The binder covers two stretches of its target, a DUF1488 domain-containing protein from Enterobacterales. One is a largely hydrophobic run of strand with a short turn and an aspartate near either end of its exposed edge or turn. The other is a loop near the end of the chain that mixes polar and nonpolar side chains.

Target sequence: MNQSIQFPDRESWLVENKVVLFPVMIDGMLFDCQISENELIERFGNGEGILLFKKNRWDIEDEFEELVAEYELSTLHPYYSLSMAV

Starting binder, a helical minibinder of 70 residues: SLEEEIEELLEEIDEAIEEVAEKHPEKAEEIDNARSFLSNLERNFEDKIGSAEQIYKNAQKHYEEVKKLL

The first stretch comprises target Met25 and Asp27 through Asp32, and the loop runs from target Glu72 to Pro78. The binder faces them with helices 2 and 3 and the loop that joins those helices.

All structures here are predicted, and every effect on binding is a judgment from a model's scoring of the interface, with nothing measured. Each candidate carries one or two substitutions in the parent, the best design up to that point, and is compared with it.

## Candidate 1: position 44

How does the binder respond to N44K in helix 2?

Result: Predicted affinity is far lower, and the parent stays. Binder Asn44 rests against target Met29 and hydrogen-bonds to the backbone of target Leu30. With lysine, the model cannot place the binder reliably. A short amide suits an exposed strand backbone, and a long, charged side chain probably cannot fit the same space.

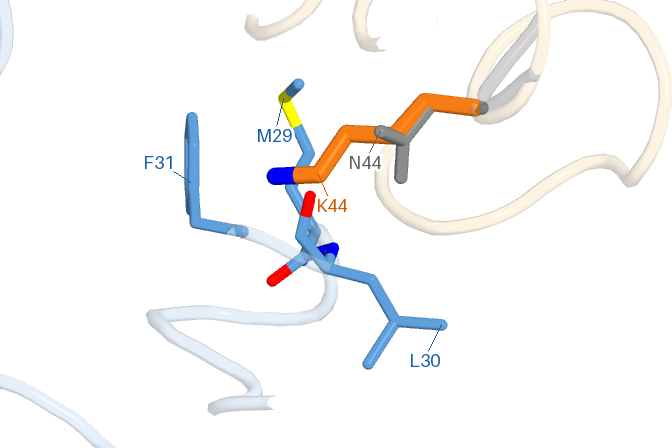
N44K laid onto the parent's pose near target Met29, Leu30 and Phe31, with the old side chain gray, the new one orange and target residues blue. These views use one predicted model apiece and draw its polar contacts as dashes; some don't hold up in repeat predictions, and the text doesn't count them.

## Candidate 2: positions 40 and 54

What happens with N40I in helix 2 and Q54K in helix 3?

Result: This is a much better predicted binder and becomes the parent. Binder Ile40 gives up the asparagine's hydrogen bond to the target Leu30 backbone but still lies against target Phe31. Binder Lys54 keeps the glutamine's bond to the target Asp27 backbone and its contact with Met29, though it no longer packs against Asp27. Binder Ile49 also reaches target Met25.

A hydrophobic partner for an aromatic ring and a positive charge near an aspartate are both plausible gains, but neither substitution can be credited alone.

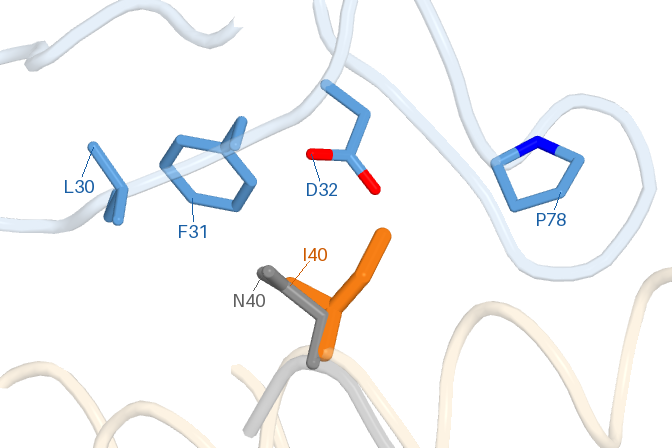
N40I with target Leu30, Phe31, Asp32 and Pro78.

## Candidate 3: position 62

What does H62L do in helix 3?

Result: The candidate is inferior by the score and is set aside. Binder His62 both hydrogen-bonds to target Thr75 and packs against it, whereas leucine only grazes it. Binder Glu30 also loses touch with target Leu76. Leucine may be an awkward shape here, keeping much of histidine's bulk without making useful contact.

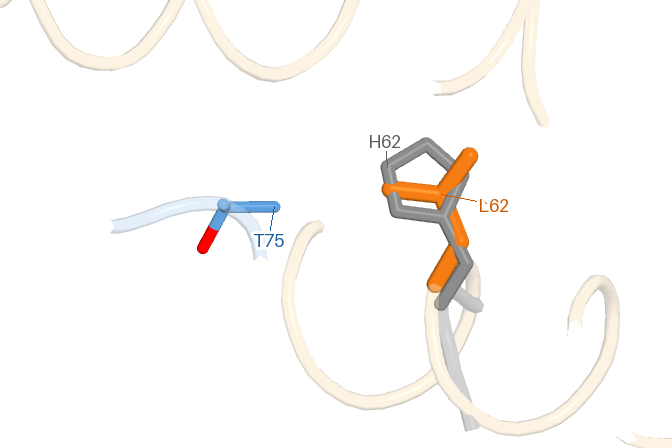
H62L beside target Thr75.

## Candidate 4: positions 49 and 65

How do I49G, in the connecting loop, and E65R, in helix 3, fare together?

Result: They give a far poorer predicted binder, so neither is kept. In the parent, binder Ile49 covers target Met25, Met29 and Leu30, and binder Glu65 leans on target Thr75. No dependable pose emerges for the candidate. Glycine removes a hydrophobic side chain and loosens the loop, while arginine reverses a charge, and either could be responsible.

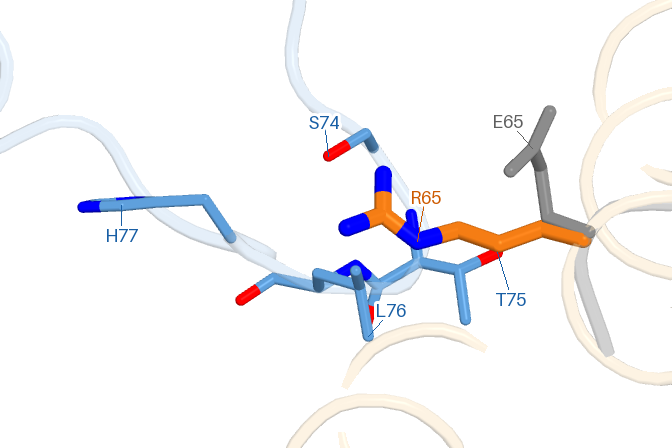
E65R laid onto the parent's pose near target Ser74, Thr75, Leu76 and His77.

## Candidate 5: position 54

What follows from K54I in helix 3?

Result: Predicted affinity is lower, and lysine stays. Binder Ile54 still meets target Met29 but cannot hydrogen-bond to the Asp27 backbone. Binder Ile49 loses target Met25 and binder Ile55 loses Met29, although binder Phe37 gains target Phe31. The position seems to need a polar tip as well as a nonpolar stem.

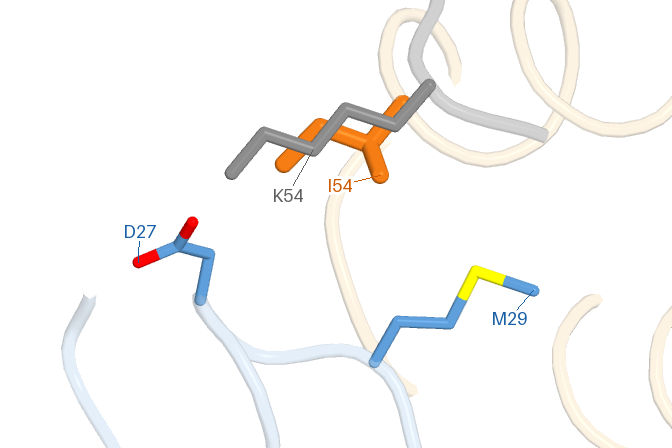
K54I with target Asp27 and Met29.

## Candidate 6: position 69

What is the effect of L69D, near the end of helix 3?

Result: The candidate is far inferior by the score and is dropped. Binder Leu69 only brushes target Leu76, yet with aspartate the binder has no well-defined placement. So faint a contact hardly explains the result. A charge here may disturb the packing of the binder's own helices.

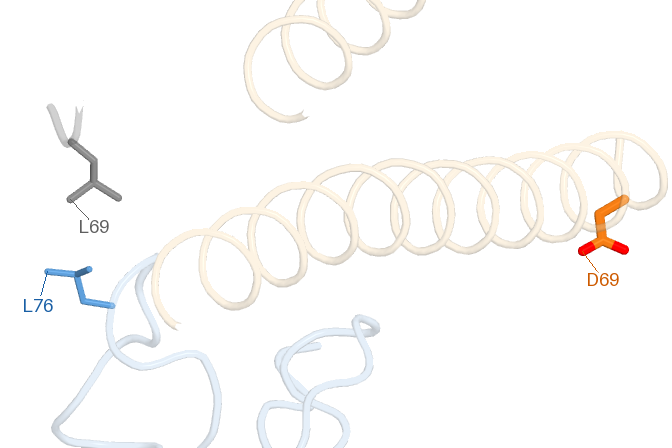
L69D laid onto the parent's pose near target Leu76.

## Candidate 7: positions 61 and 65

What comes of pairing K61W with E65K in helix 3?

Result: Predicted affinity is much lower, leaving the parent in place. Binder Lys61 forms a salt bridge with target Glu72, and binder Glu65 sits against target Thr75. The candidate yields no trustworthy pose. Tryptophan cannot make that salt bridge, and lysine reverses the charge at 65, but their separate costs are unknown.

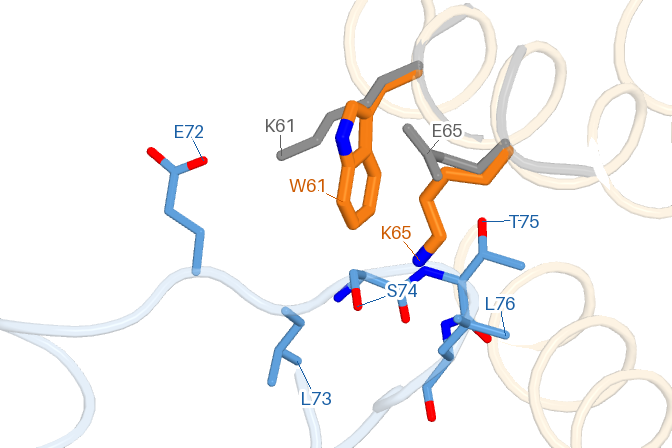
K61W and E65K laid onto the parent's pose along target Glu72 to Leu76.

## Candidate 8: positions 44 and 49

How does the design take N44W in helix 2 with I49N in the connecting loop?

Result: It is a much poorer predicted binder, and both substitutions are discarded. Binder Asn44 had bonded to the target Leu30 backbone and touched Met29, while binder Ile49 had covered target Met25, Met29 and Leu30. The model now finds no convincing arrangement. A large ring may crowd the strand, and an amide is a poor match for a greasy patch, though the pair cannot tell us which matters more.

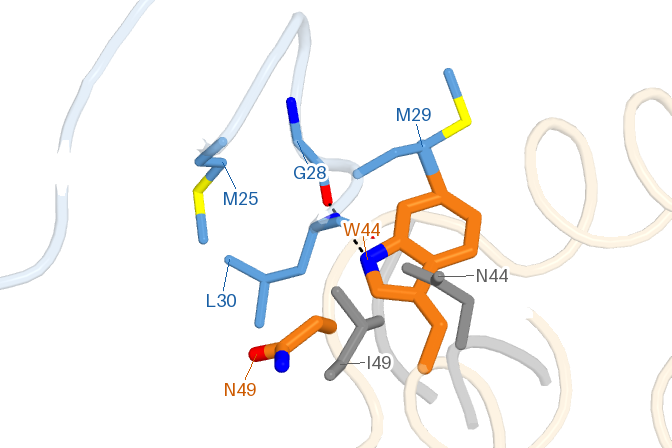
N44W and I49N with target Met25, Gly28, Met29 and Leu30.

## Candidate 9: position 54

What does K54A do in helix 3?

Result: By the score it is inferior, so the parent is unchanged. Binder Ala54 retains contact with target Met29 but loses the bond to the Asp27 backbone. Elsewhere, binder Phe37 gains target Phe31, binder Lys61 bonds to the target Leu73 backbone, and binder Glu65 touches target Ser74. Alanine and isoleucine both fall short despite new contacts, which suggests that lysine's hydrogen bond or charge is useful.

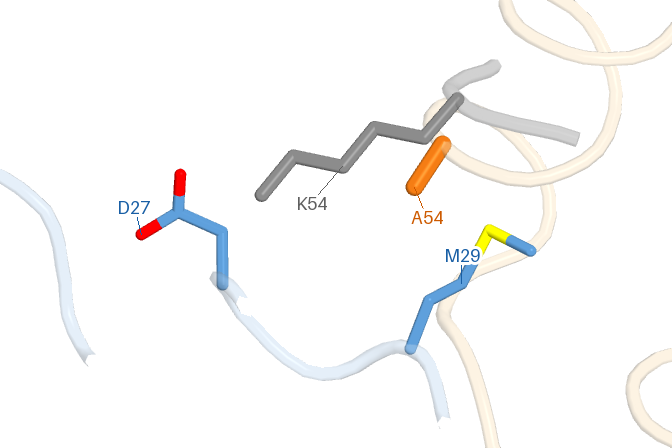
K54A with target Asp27 and Met29.

## Candidate 10: position 6

How does I6V in helix 1 compare with the parent?

Result: Predicted affinity is higher, and Val6 is carried forward. Neither isoleucine nor valine makes lasting contact with the target, and the backbone hydrogen bond between binder Gly50 and target Gly28 disappears. The contacts do not explain the gain, which might come from a small adjustment within the binder.

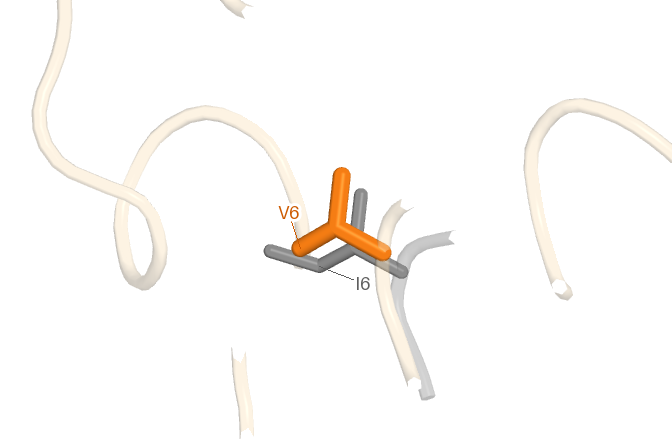
I6V, with no target residue close enough to be drawn.

## Candidate 11: positions 41 and 43

What happens when helix 2 carries L41R and R43A?

Result: The candidate is far inferior by the score and goes no further. Binder Leu41 scarcely reaches target Met29, while binder Arg43 forms a salt bridge with target Asp32 and a hydrogen bond to the Leu30 backbone. The candidate's pose is too uncertain to read. Alanine can make neither of arginine's bonds, but a new charge at a hydrophobic position could also be to blame.

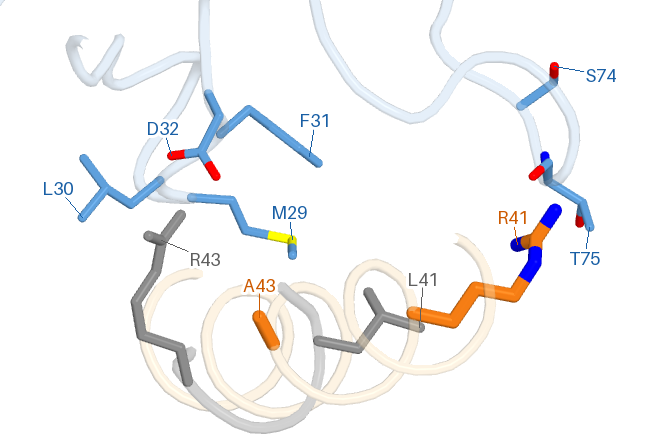
R43A and L41R laid onto the parent's pose near target Met29 to Asp32, Ser74 and Thr75.

## Candidate 12: position 41

What is the effect of L41M in helix 2?

Result: This is a poorer predicted binder, and leucine is retained. Binder Met41 packs against target Met29 and Phe31, where leucine had only a marginal contact with Met29. More contact evidently does not guarantee a better score. Leucine may support the binder's fold better than the more flexible methionine.

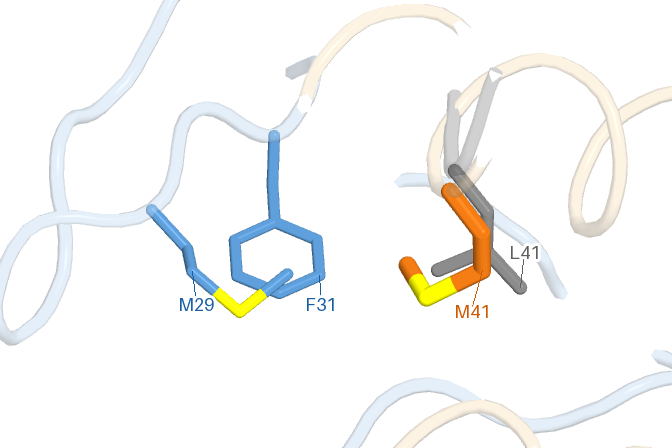
L41M with target Met29 and Phe31.

## Candidate 13: position 65

How does E65Y in helix 3 fare?

Result: Predicted affinity is far lower, so glutamate stays. In this parent, binder Glu65 packs against target Thr75 and hydrogen-bonds to both its side chain and its backbone. Tyrosine touches Thr75 and Leu76 but makes neither bond. This single substitution suggests that the loop is better served by a well-placed acceptor than by aromatic bulk, consistent with the two pairs that put a positive charge here.

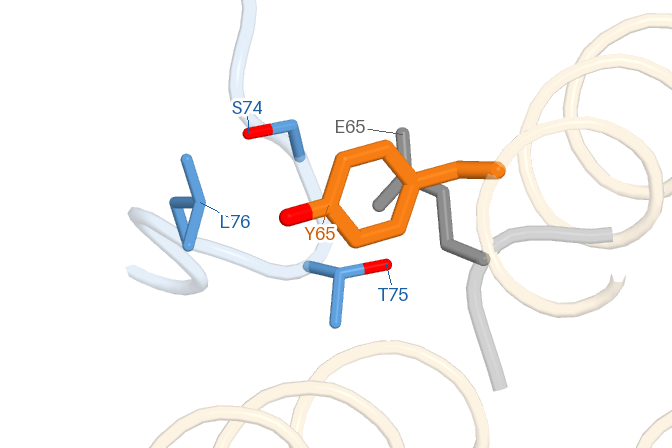
E65Y with target Ser74, Thr75 and Leu76.

## Candidate 14: positions 40 and 41

What do I40V and L41R do together in helix 2?

Result: The design is a far poorer predicted binder, and the parent stands. Binder Ile40 had rested on target Phe31, with binder Leu41 just within reach of target Met29. The candidate has no reliable pose. Arg41 is common to two pairs with large predicted losses, making it a suspect, but it is never tested alone, and the shorter valine may also cover Phe31 less well.

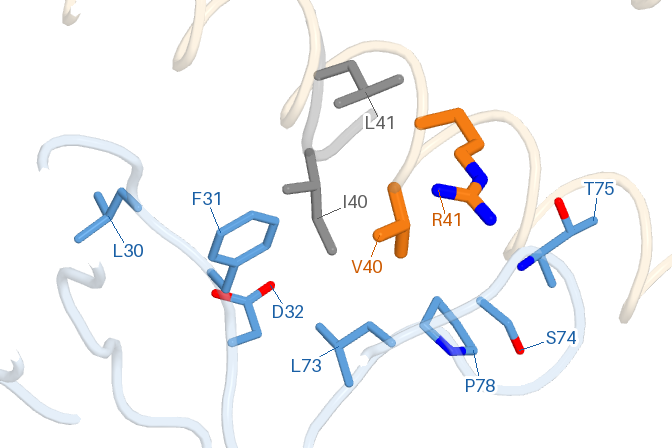
I40V and L41R laid onto the parent's pose near target Leu30 to Asp32, Leu73 to Thr75, and Pro78.

## Candidate 15: position 33

What follows from N33S in helix 2?

Result: The candidate is superior by the score and becomes the parent. Binder Ser33 keeps the asparagine's contacts with target Leu76 and Pro78 but loses its hydrogen bond to the Leu76 backbone. Next door, binder Ala34 gains a backbone-to-backbone bond with target Thr75. The smaller side chain may let the helix settle closer to the loop.

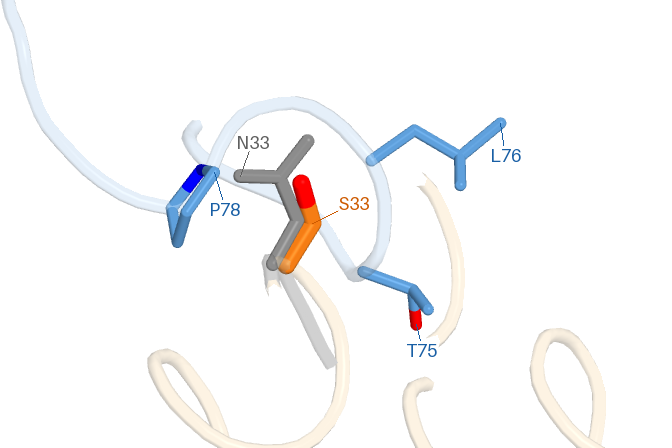
N33S with target Thr75, Leu76 and Pro78.

## Candidate 16: position 37

How does the binder respond to F37H in helix 2?

Result: Predicted affinity is much lower, and phenylalanine is kept. Binder Phe37 spans both target stretches, touching Phe31, Leu73, Ser74 and Pro78. Histidine keeps Ser74 and Pro78 and adds a hydrogen bond to the Ser74 backbone, but loses Phe31 and Leu73. The bond from binder Ala34 to target Thr75 also goes. A polar ring apparently cannot replace the hydrophobic cover.

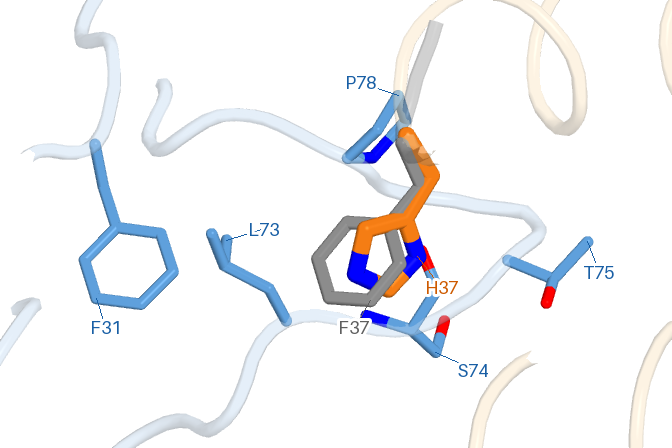
F37H with target Phe31, Leu73, Ser74, Thr75 and Pro78.

## Candidate 17: position 62

What comes of H62A in helix 3?

Result: It is a better predicted binder and takes over as the parent. Binder Ala62 gives up histidine's hydrogen bond and packing with target Thr75, leaving only a faint contact. Helix 2 engages Thr75 differently: binder Ser33 bonds to its backbone, and binder Ala34 and Phe37 pack against it. Ala34 loses its backbone bond, and binder Glu30 and Ser33 no longer pack against target Leu76.

Leucine at 62 also lost histidine's bond, yet was inferior by the score in an earlier parent. The bond alone therefore explains neither result, and alanine's small size may be what lets Thr75 nestle against helix 2.

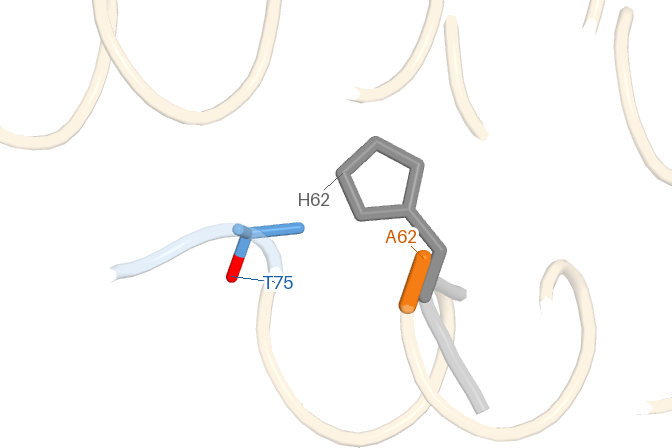
H62A beside target Thr75.

## The resulting design

The best design overall carries I6V, N33S, N40I, Q54K and H62A. It is a far better predicted binder than the starting design, and its interface is modelled with confidence.

Final sequence: SLEEEVEELLEEIDEAIEEVAEKHPEKAEEIDSARSFLSILERNFEDKIGSAEKIYKNAQKAYEEVKKLL

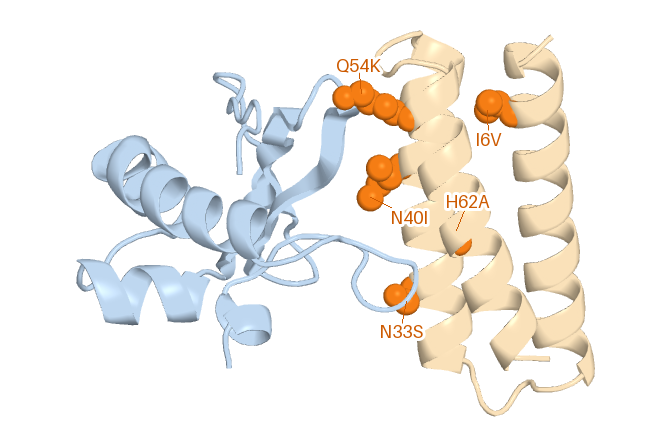
The whole final complex, with the target pale blue, the binder pale orange and the side chains that differ from the start as orange spheres.

## What this target wants

The predictions favor a hydrophobic center. Binder Phe37 lies across target Leu73, Ser74, Thr75 and Pro78, binder Ile40 covers target Phe31, and binder Ile49 and Ile55 meet the patch formed by target Met25, Met29 and Leu30. Phe37 has the clearest support, since positions 40 and 49 change only in pairs and 55 is untested.

Around that center, they favor polar side chains matched to particular partners. Binder Asn44 bonds to the target Leu30 backbone, Lys54 to the target Asp27 backbone, and Glu65 to target Thr75. Binder Arg43 and Lys61 form salt bridges with target Asp32 and Glu72, though neither is tested alone. Beside the target's Thr75 loop, small residues are preferred, with serine at binder position 33 and alanine at 62. Away from the interface, valine at 6 is favored for reasons that remain unclear.

The predictions argue against a polar ring at binder position 37, lysine at 44, nonpolar residues at 54, leucine at 62 and tyrosine at 65. They also favor keeping binder Leu41 and Leu69, which hardly touch the target but may hold the helices in the shape this surface needs.